# Minibinder substitutions against a Methylobacterium polyhydroxyalkanoic acid system protein

Target, the polyhydroxyalkanoic acid system protein (possibly one domain of it): MAKQIVITVPHSLATEEVRRRLDRHTDWAKRRLEKDNIKIAIEDWHGNARGFAARALGQNVSGSLDIGEDALRLTAALPLTLGLFSPVLEAAARHYAAELLA

Starting design, a 79-residue helical minibinder: NEEEEKFEELMERLSELAEEFAEKLEEGKVEDAIELLEEMLELIEDFMEEMPDIDVDVKKYLLGISYMFRFSYELLKPD

Computed backbone of the complex, before any changes:
Amino acid sequence: MAKQIVITVPHSLATEEVRRRLDRHTDWAKRRLEKDNIKIAIEDWHGNARGFAARALGQNVSGSLDIGEDALRLTAALPLTLGLFSPVLEAAARHYAAELLA
Amino acid sequence: NEEEEKFEELMERLSELAEEFAEKLEEGKVEDAIELLEEMLELIEDFMEEMPDIDVDVKKYLLGISYMFRFSYELLKPD
């Protein structure tokens, strides 16, 4: 069982620019997570959508990014046990995405 | 028992800090939010150090929460 979070962040960029920014930050994020022994897999782009998965301590997080014309949507599935504090991650991710797309 | 009572105190404190964290981000006070995350991480670390023999399922739970908080911290902290 998993808790699903959905974050929608508006943007006024070309979808190609959003994709470019996401690619740069994906490389950065992957390096940081690997330093903490978190395994992350990031799928190739399929149109303007891309899936991801992370694994640590036998727990999995998976999700997808969807670039719309006017908004970025992030969906993620977290282990249910983390659900009590998932609002912390949601708030941080929303802030990060808003800064990225500013 | 004493371990359960301290675990409940930890959960209550973390919940209070999580609410403050969300408020600070809504106010645009990112540095304050980062400090709250640091406090949350320290509380978990201190709890596990104080209770090294705690049940393995509880330890896994706290480590999972800690990873989630650290990722959140990295999202907020600039390079």

The site on the target was largely hydrophobic. It comprised a helical stretch from Trp28 to Asp36, helical residues from Thr81 to Tyr96, loop residues Ile38 and Leu57, and strand residue Gln59. The binder met it mainly with helices 1 and 3.

All structures and outcomes here are computed predictions, with no affinity measurements behind them. Each trial changed the current lead, meaning the best design up to that point, and was compared with it.

## Trial 1: Phe21→Arg + Leu37→Met

Binder Phe21, in helix 1, rested on target Val88, which Leu37 in helix 2 only grazed. The model estimated that the pair greatly diminished binding, and the starting design remained the lead.

The variant could not be placed reliably on the target. Putting a charge against hydrophobic Val88 was a plausible cause, but the two substitutions were not tested separately.

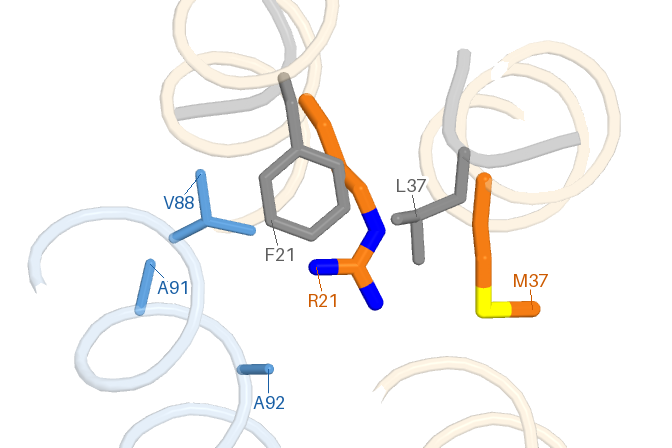
Phe21→Arg + Leu37→Met near target Val88, Ala91 and Ala92, with old side chains gray, new ones orange and target residues blue. Dashes in these pictures mark polar contacts in a single prediction; some don't hold up in repeat predictions, and the text doesn't count them.

## Trial 2: Tyr61→Asp + Tyr67→His

In binder helix 3, Tyr61 lay against target Thr81, and Tyr67 against target Ala56 and Leu57. Predicted binding moved upward, and both substitutions were carried forward.

Asp61 stayed on Thr81 and hydrogen-bonded to target Gln59, while His67 met target Ile38 instead of its old partners. Binder Phe21 also reached target Ala91, and binder Arg70 formed a salt bridge with target Asp36. Smaller polar side chains may have suited this edge of the site, though neither could be credited alone.

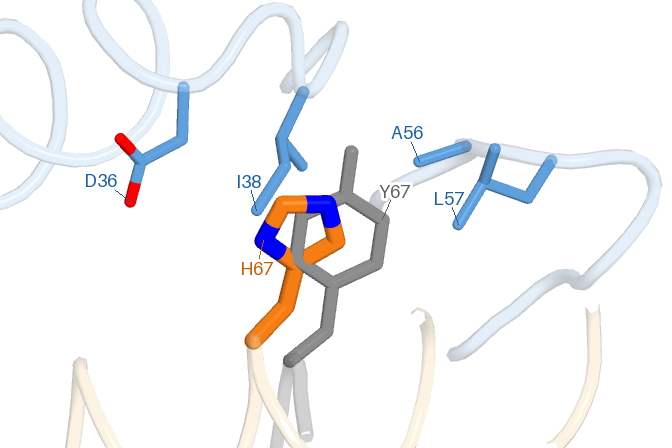
Tyr67→His with target Asp36, Ile38, Ala56 and Leu57.

## Trial 3: Asp61→Glu + Leu75→Val

Binder Asp61 touched target Thr81 and bonded to Gln59, while Leu75, also in helix 3, sat among target Trp28, Ala92, Ala93 and Tyr96. Predicted affinity was lost as a result of the pair, and neither was kept.

Glu61 retained Thr81 but not the hydrogen bond, and the shorter Val75 reached only the two aromatic residues. Either a mismatched polar reach or an underfilled pocket could have been responsible.

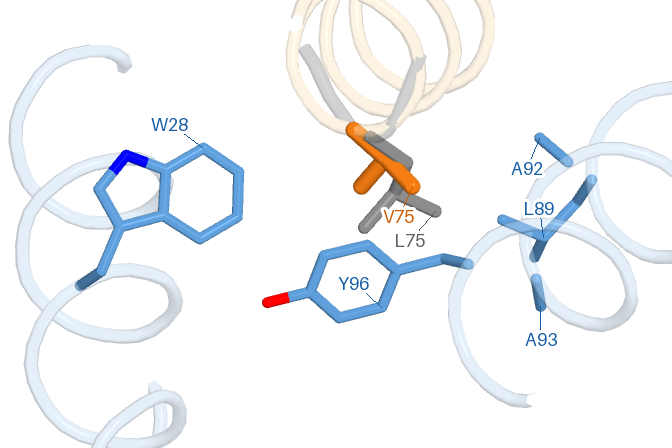
Leu75→Val with target Trp28, Leu89, Ala92, Ala93 and Tyr96.

## Trial 4: Leu37→Phe + Ile65→Ala + Leu76→Asn

Binder Leu37 skimmed target Val88. In helix 3, Ile65 covered target Phe85, and Leu76 met target Ala92 and His95. In terms of predicted binding, the combination was a large step backward, and it was dropped.

No dependable complex emerged. Shrinking one hydrophobic contact and making another polar probably weakened the interface, while the bulkier Phe37 may have disturbed the binder's own packing.

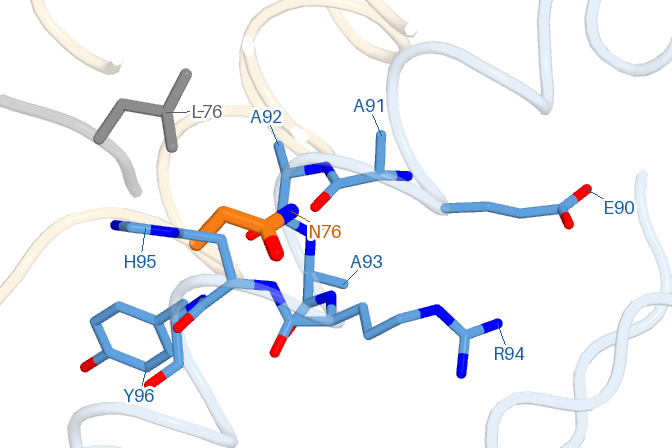
Leu76→Asn, laid onto the earlier design's pose, beside target residues Glu90 to Tyr96.

## Trial 5: Phe21→Tyr + Met68→Phe

Binder Phe21 contacted target Val88 and Ala91, and Met68, in the middle of helix 3, nestled among target Leu82, Phe85, Ser86 and Leu89. Together the substitutions were predicted to hurt binding, so the current lead stood.

Tyr21 kept its partners and added hydrogen bonds to the backbone of target Val88 and Ala92. Phe68 kept its own and added target Leu78. These gains did not explain the decline, although burying a hydroxyl or accommodating a rigid ring may have carried a cost.

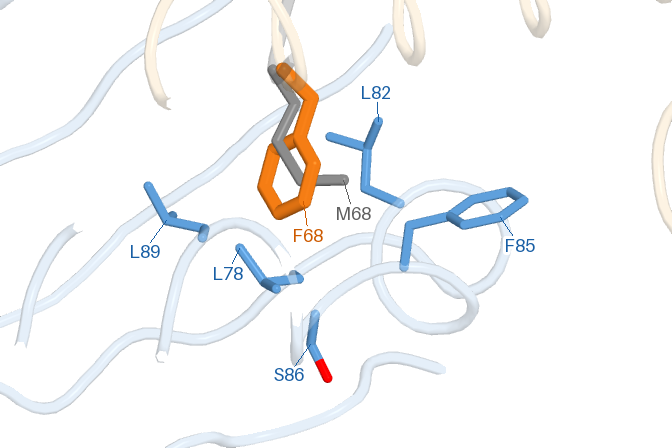
Met68→Phe with target Leu78, Leu82, Phe85, Ser86 and Leu89.

## Trial 6: Met68→Ile

This trial changed only binder Met68, in its pocket of target Leu82, Phe85, Ser86 and Leu89. The variant was expected to associate less readily than the current lead, and methionine stayed.

Ile68 touched only Leu82 and Leu89, while binder Ala18 came against target Phe85. A short, branched side chain apparently could not follow the pocket as flexible methionine did.

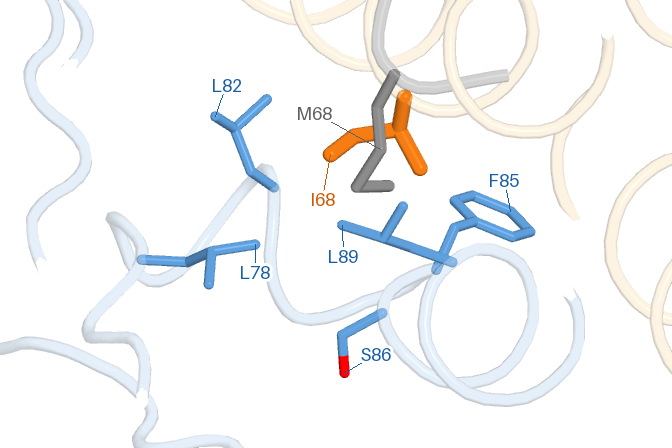
Met68→Ile with target Leu78, Leu82, Phe85, Ser86 and Leu89.

## Trial 7: Glu74→Asp

Binder Glu74, late in helix 3, leaned on target Trp28 and Arg32 and formed a salt bridge with the arginine. The model estimated that the substitution boosted binding, and it joined the lead.

Asp74 made the same contacts, so they did not account for the gain. One possibility was that the shorter acid gave up less freedom in holding the bridge.

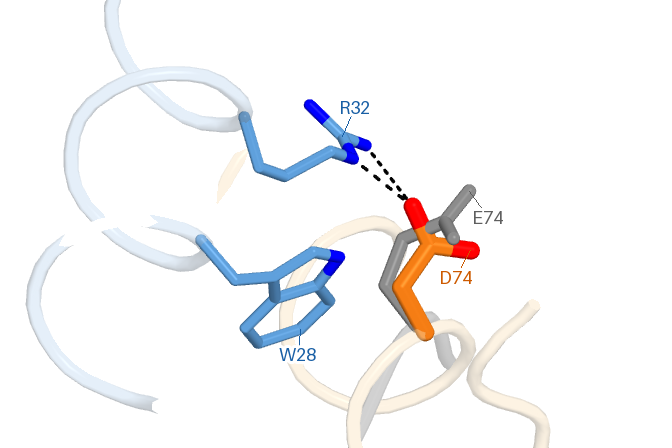
Glu74→Asp with target Trp28 and Arg32.

## Trial 8: Pro78→His

Binder Pro78, in the tail after helix 3, had no consistent partner on the target. Modelled binding moved neither up nor down to any real extent, and proline was retained.

His78 settled against target Trp28 and Tyr96. Ordering a mobile tail may have cost about as much as the ring contacts returned.

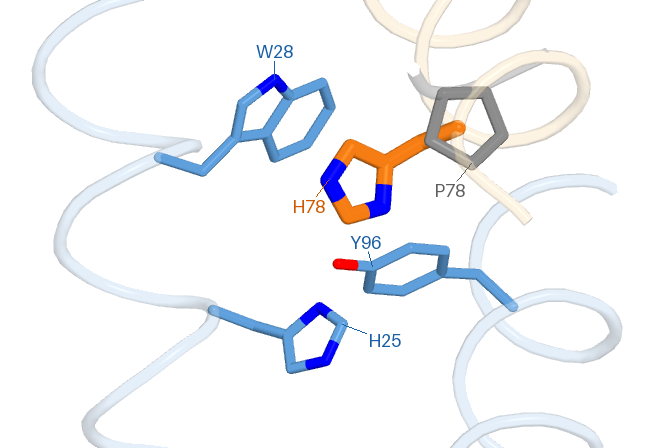
Pro78→His with target His25, Trp28 and Tyr96.

## Trial 9: Met68→Phe

Phenylalanine, this time alone, replaced the binder methionine held by target Leu82, Phe85, Ser86 and Leu89. Predicted affinity fell, and the substitution was discarded.

Phe68 again kept those partners and added target Leu78. Binder Phe21 gained target Ala92, but binder Phe71 lost target Leu89. Since isoleucine also fared worse here, the pocket seemed to favor methionine's length and flexibility over hydrophobicity alone.

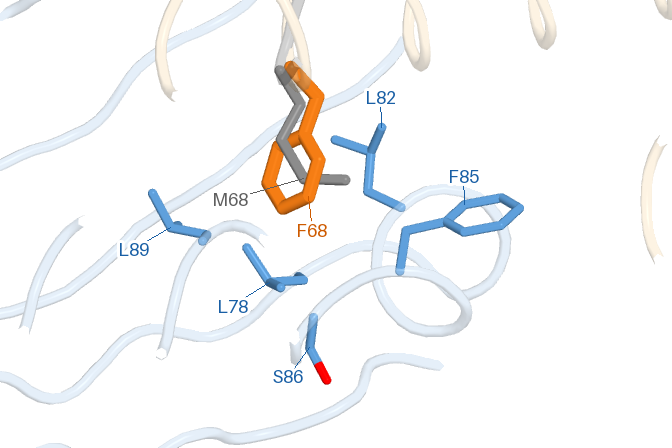
Met68→Phe with target Leu78, Leu82, Phe85, Ser86 and Leu89.

## Trial 10: Leu14→Arg + Phe69→Trp

Binder Leu14 in helix 1 and Phe69 in helix 3 both pressed on target Phe85, with Phe69 also touching target Val88. For computed binding, the pair was a major setback and was not kept.

Both new residues held those contacts, and Trp69 hydrogen-bonded to the Phe85 backbone. Binder Leu25 gained target His95 and binder Ser72 gained target Leu89, which binder Phe71 lost. The contacts alone did not explain so large a drop. A charge and a larger ring may have fitted poorly in the hydrophobic cluster around Phe85.

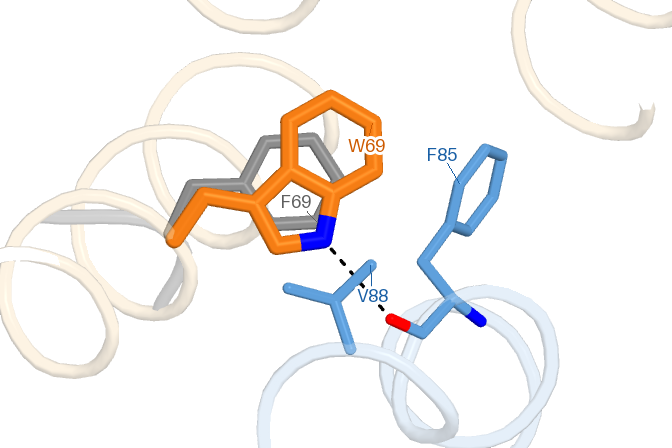
Phe69→Trp with target Phe85 and Val88.

## Trial 11: His67→Phe

Binder His67 now lay against target Asp36 and Ile38. Exchanging it for phenylalanine was predicted to hurt binding, so histidine remained.

Phe67 kept both partners and added target Leu33, while binder Phe71 again lost target Leu89. Phenylalanine cannot donate a hydrogen bond, which probably made it a poorer neighbor for the Asp36 carboxylate.

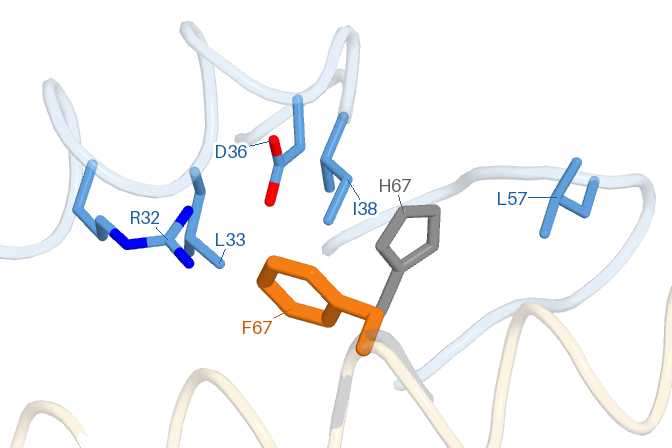
His67→Phe with target Arg32, Leu33, Asp36, Ile38 and Leu57.

## Trial 12: Ser15→Lys + Ala22→Val + Arg70→Ser

In binder helix 1, Ser15 brushed target Phe85 and Ala22 brushed target Ala91. Arg70, in helix 3, by now had only marginal contact with target Arg32 and Asp36. The variant was predicted to associate more readily than the current lead, and all three substitutions were carried forward.

Lys15 remained peripheral, Val22 packed against target Pro87, and binder Phe21 lost Ala91. Ser70 hydrogen-bonded to Arg32 through both side chain and backbone. Replacing a positive charge beside that arginine with an acceptor plausibly helped, as might the new packing, but no substitution was isolated.

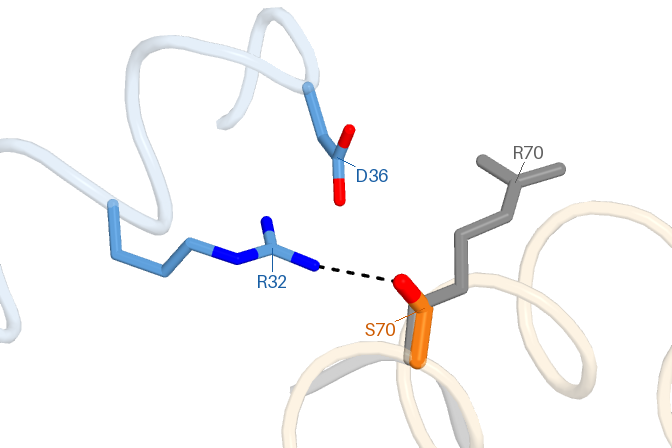
Arg70→Ser with target Arg32 and Asp36.

## Trial 13: Met68→Ser + Ser70→Gln + Leu76→Asp

Binder Met68 filled the pocket beside target Phe85, Ser70 bonded to target Arg32, and Leu76 rested on target Ala92 and His95. The model estimated that the three substitutions sharply diminished binding, and none was kept.

The model found no trustworthy binding arrangement. Turning two hydrophobic contacts into a small polar residue and an acid was the likeliest cause, though Gln70 may have contributed.

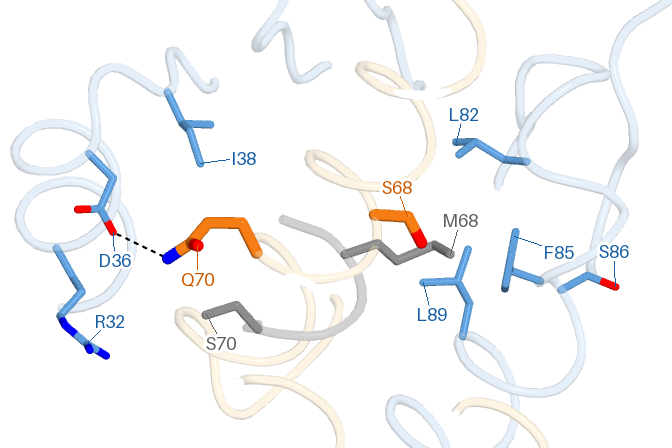
Met68→Ser + Ser70→Gln with target Arg32, Asp36, Ile38, Leu82, Phe85, Ser86 and Leu89.

## Trial 14: Leu43→Ala + Ile65→Leu + Pro78→His

Of these binder residues, only Ile65 steadily touched the target, at Phe85; Leu43 in helix 2 and Pro78 in the tail did not. Predicted binding stayed about level, leaving the current lead in place.

Ala43 remained off the interface, Leu65 added target Leu82, and His78 again met target Trp28 and Tyr96. Binder Leu25 gained target His95, while binder Met68 lost target Ser86. Position 65 appeared to tolerate another aliphatic residue of the same size.

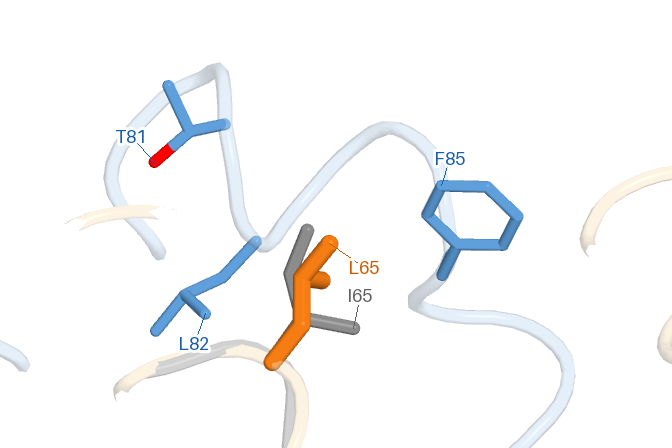
Ile65→Leu with target Thr81, Leu82 and Phe85.

## Trial 15: Val30→Ile + Glu45→Ala + Val56→Glu

Binder Val30, in helix 2, just reached target His95. Glu45 in helix 2 and Val56 in helix 3 had no lasting target contacts. Predicted affinity was neither appreciably gained nor lost, and the substitutions were not adopted.

Ile30 sat more fully against His95, while Ala45 and Glu56 stayed clear of the target. One firmer contact at the rim apparently counted for little.

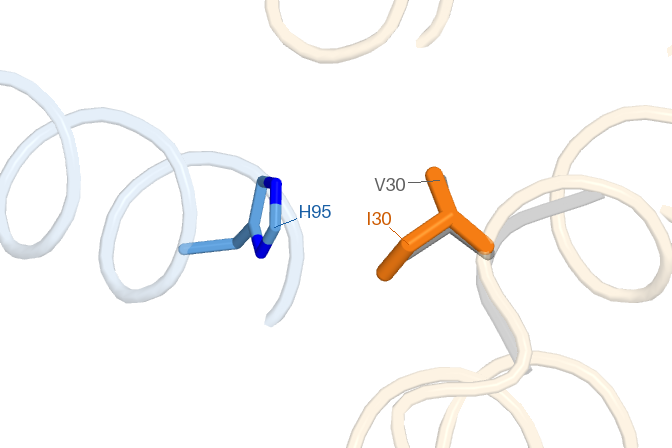
Val30→Ile with target His95.

## Trial 16: Val22→Phe

Binder Val22 rested on target Pro87. In terms of modelled binding, phenylalanine was a step backward, so valine stayed.

Phe22 spread across target Pro87, Val88 and Ala91, and binder Lys15 settled on target Phe85. The added contacts did not explain the loss, but the ring may have been too bulky for the gap between the helices.

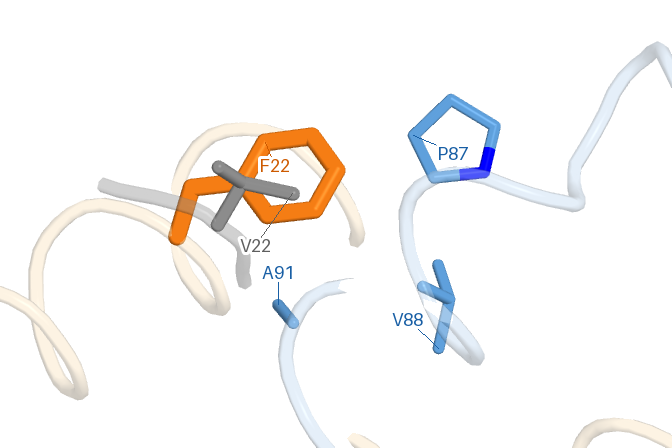
Val22→Phe with target Pro87, Val88 and Ala91.

## The best design

The best design overall came from trial 12: NEEEEKFEELMERLKELAEEFVEKLEEGKVEDAIELLEEMLELIEDFMEEMPDIDVDVKKDLLGISHMFSFSYDLLKPD

It carried Ser15→Lys + Ala22→Val + Tyr61→Asp + Tyr67→His + Arg70→Ser + Glu74→Asp and was predicted to bind far better than the starting design. In its confidently modelled interface, binder His67 hydrogen-bonded to target Asp36, while binder Asp61 touched target Thr81 without the earlier bond to Gln59.

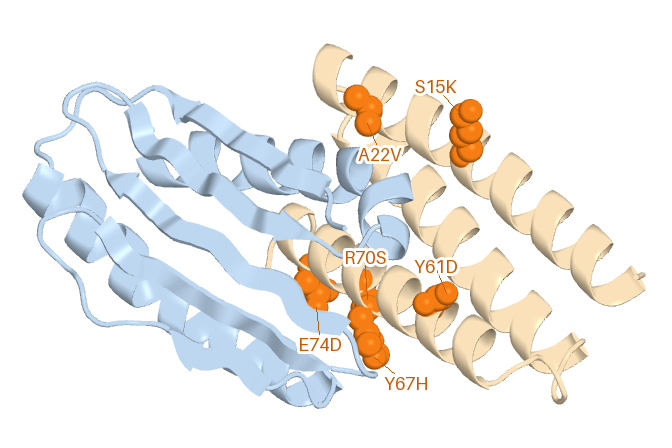
The whole final complex, with the target pale blue, the binder pale orange and side chains that differ from the start as orange spheres.

## What the target wants from a binder

The predictions favored a closely fitted hydrophobic center. Binder Met11, Leu14, Ile65 and Phe69 surrounded target Phe85, and flexible Met68 filled the adjoining pocket better than phenylalanine or isoleucine. Binder Phe71 and Leu75 bridged the two helical sides of the site, Leu76 covered target Ala92 and His95, and binder Phe21, Val22 and Leu25 lined target Val88, Pro87 and Ala91.

At the polar edge, the predictions favored compact binder side chains: Asp74 and Ser70 for target Arg32, His67 for target Asp36, and Asp61 beside target Thr81. Support for Ser70 and Asp61 came only from combined substitutions.

The changes to avoid were larger rings at binder positions 22 and 68 and a nonpolar ring at 67. Charged or polar replacements at 14, 21, 68 and 76 also looked risky, although they were tried only in combination. Additional contacts often brought no predicted gain, so fit and matching chemistry appeared to be the better guides.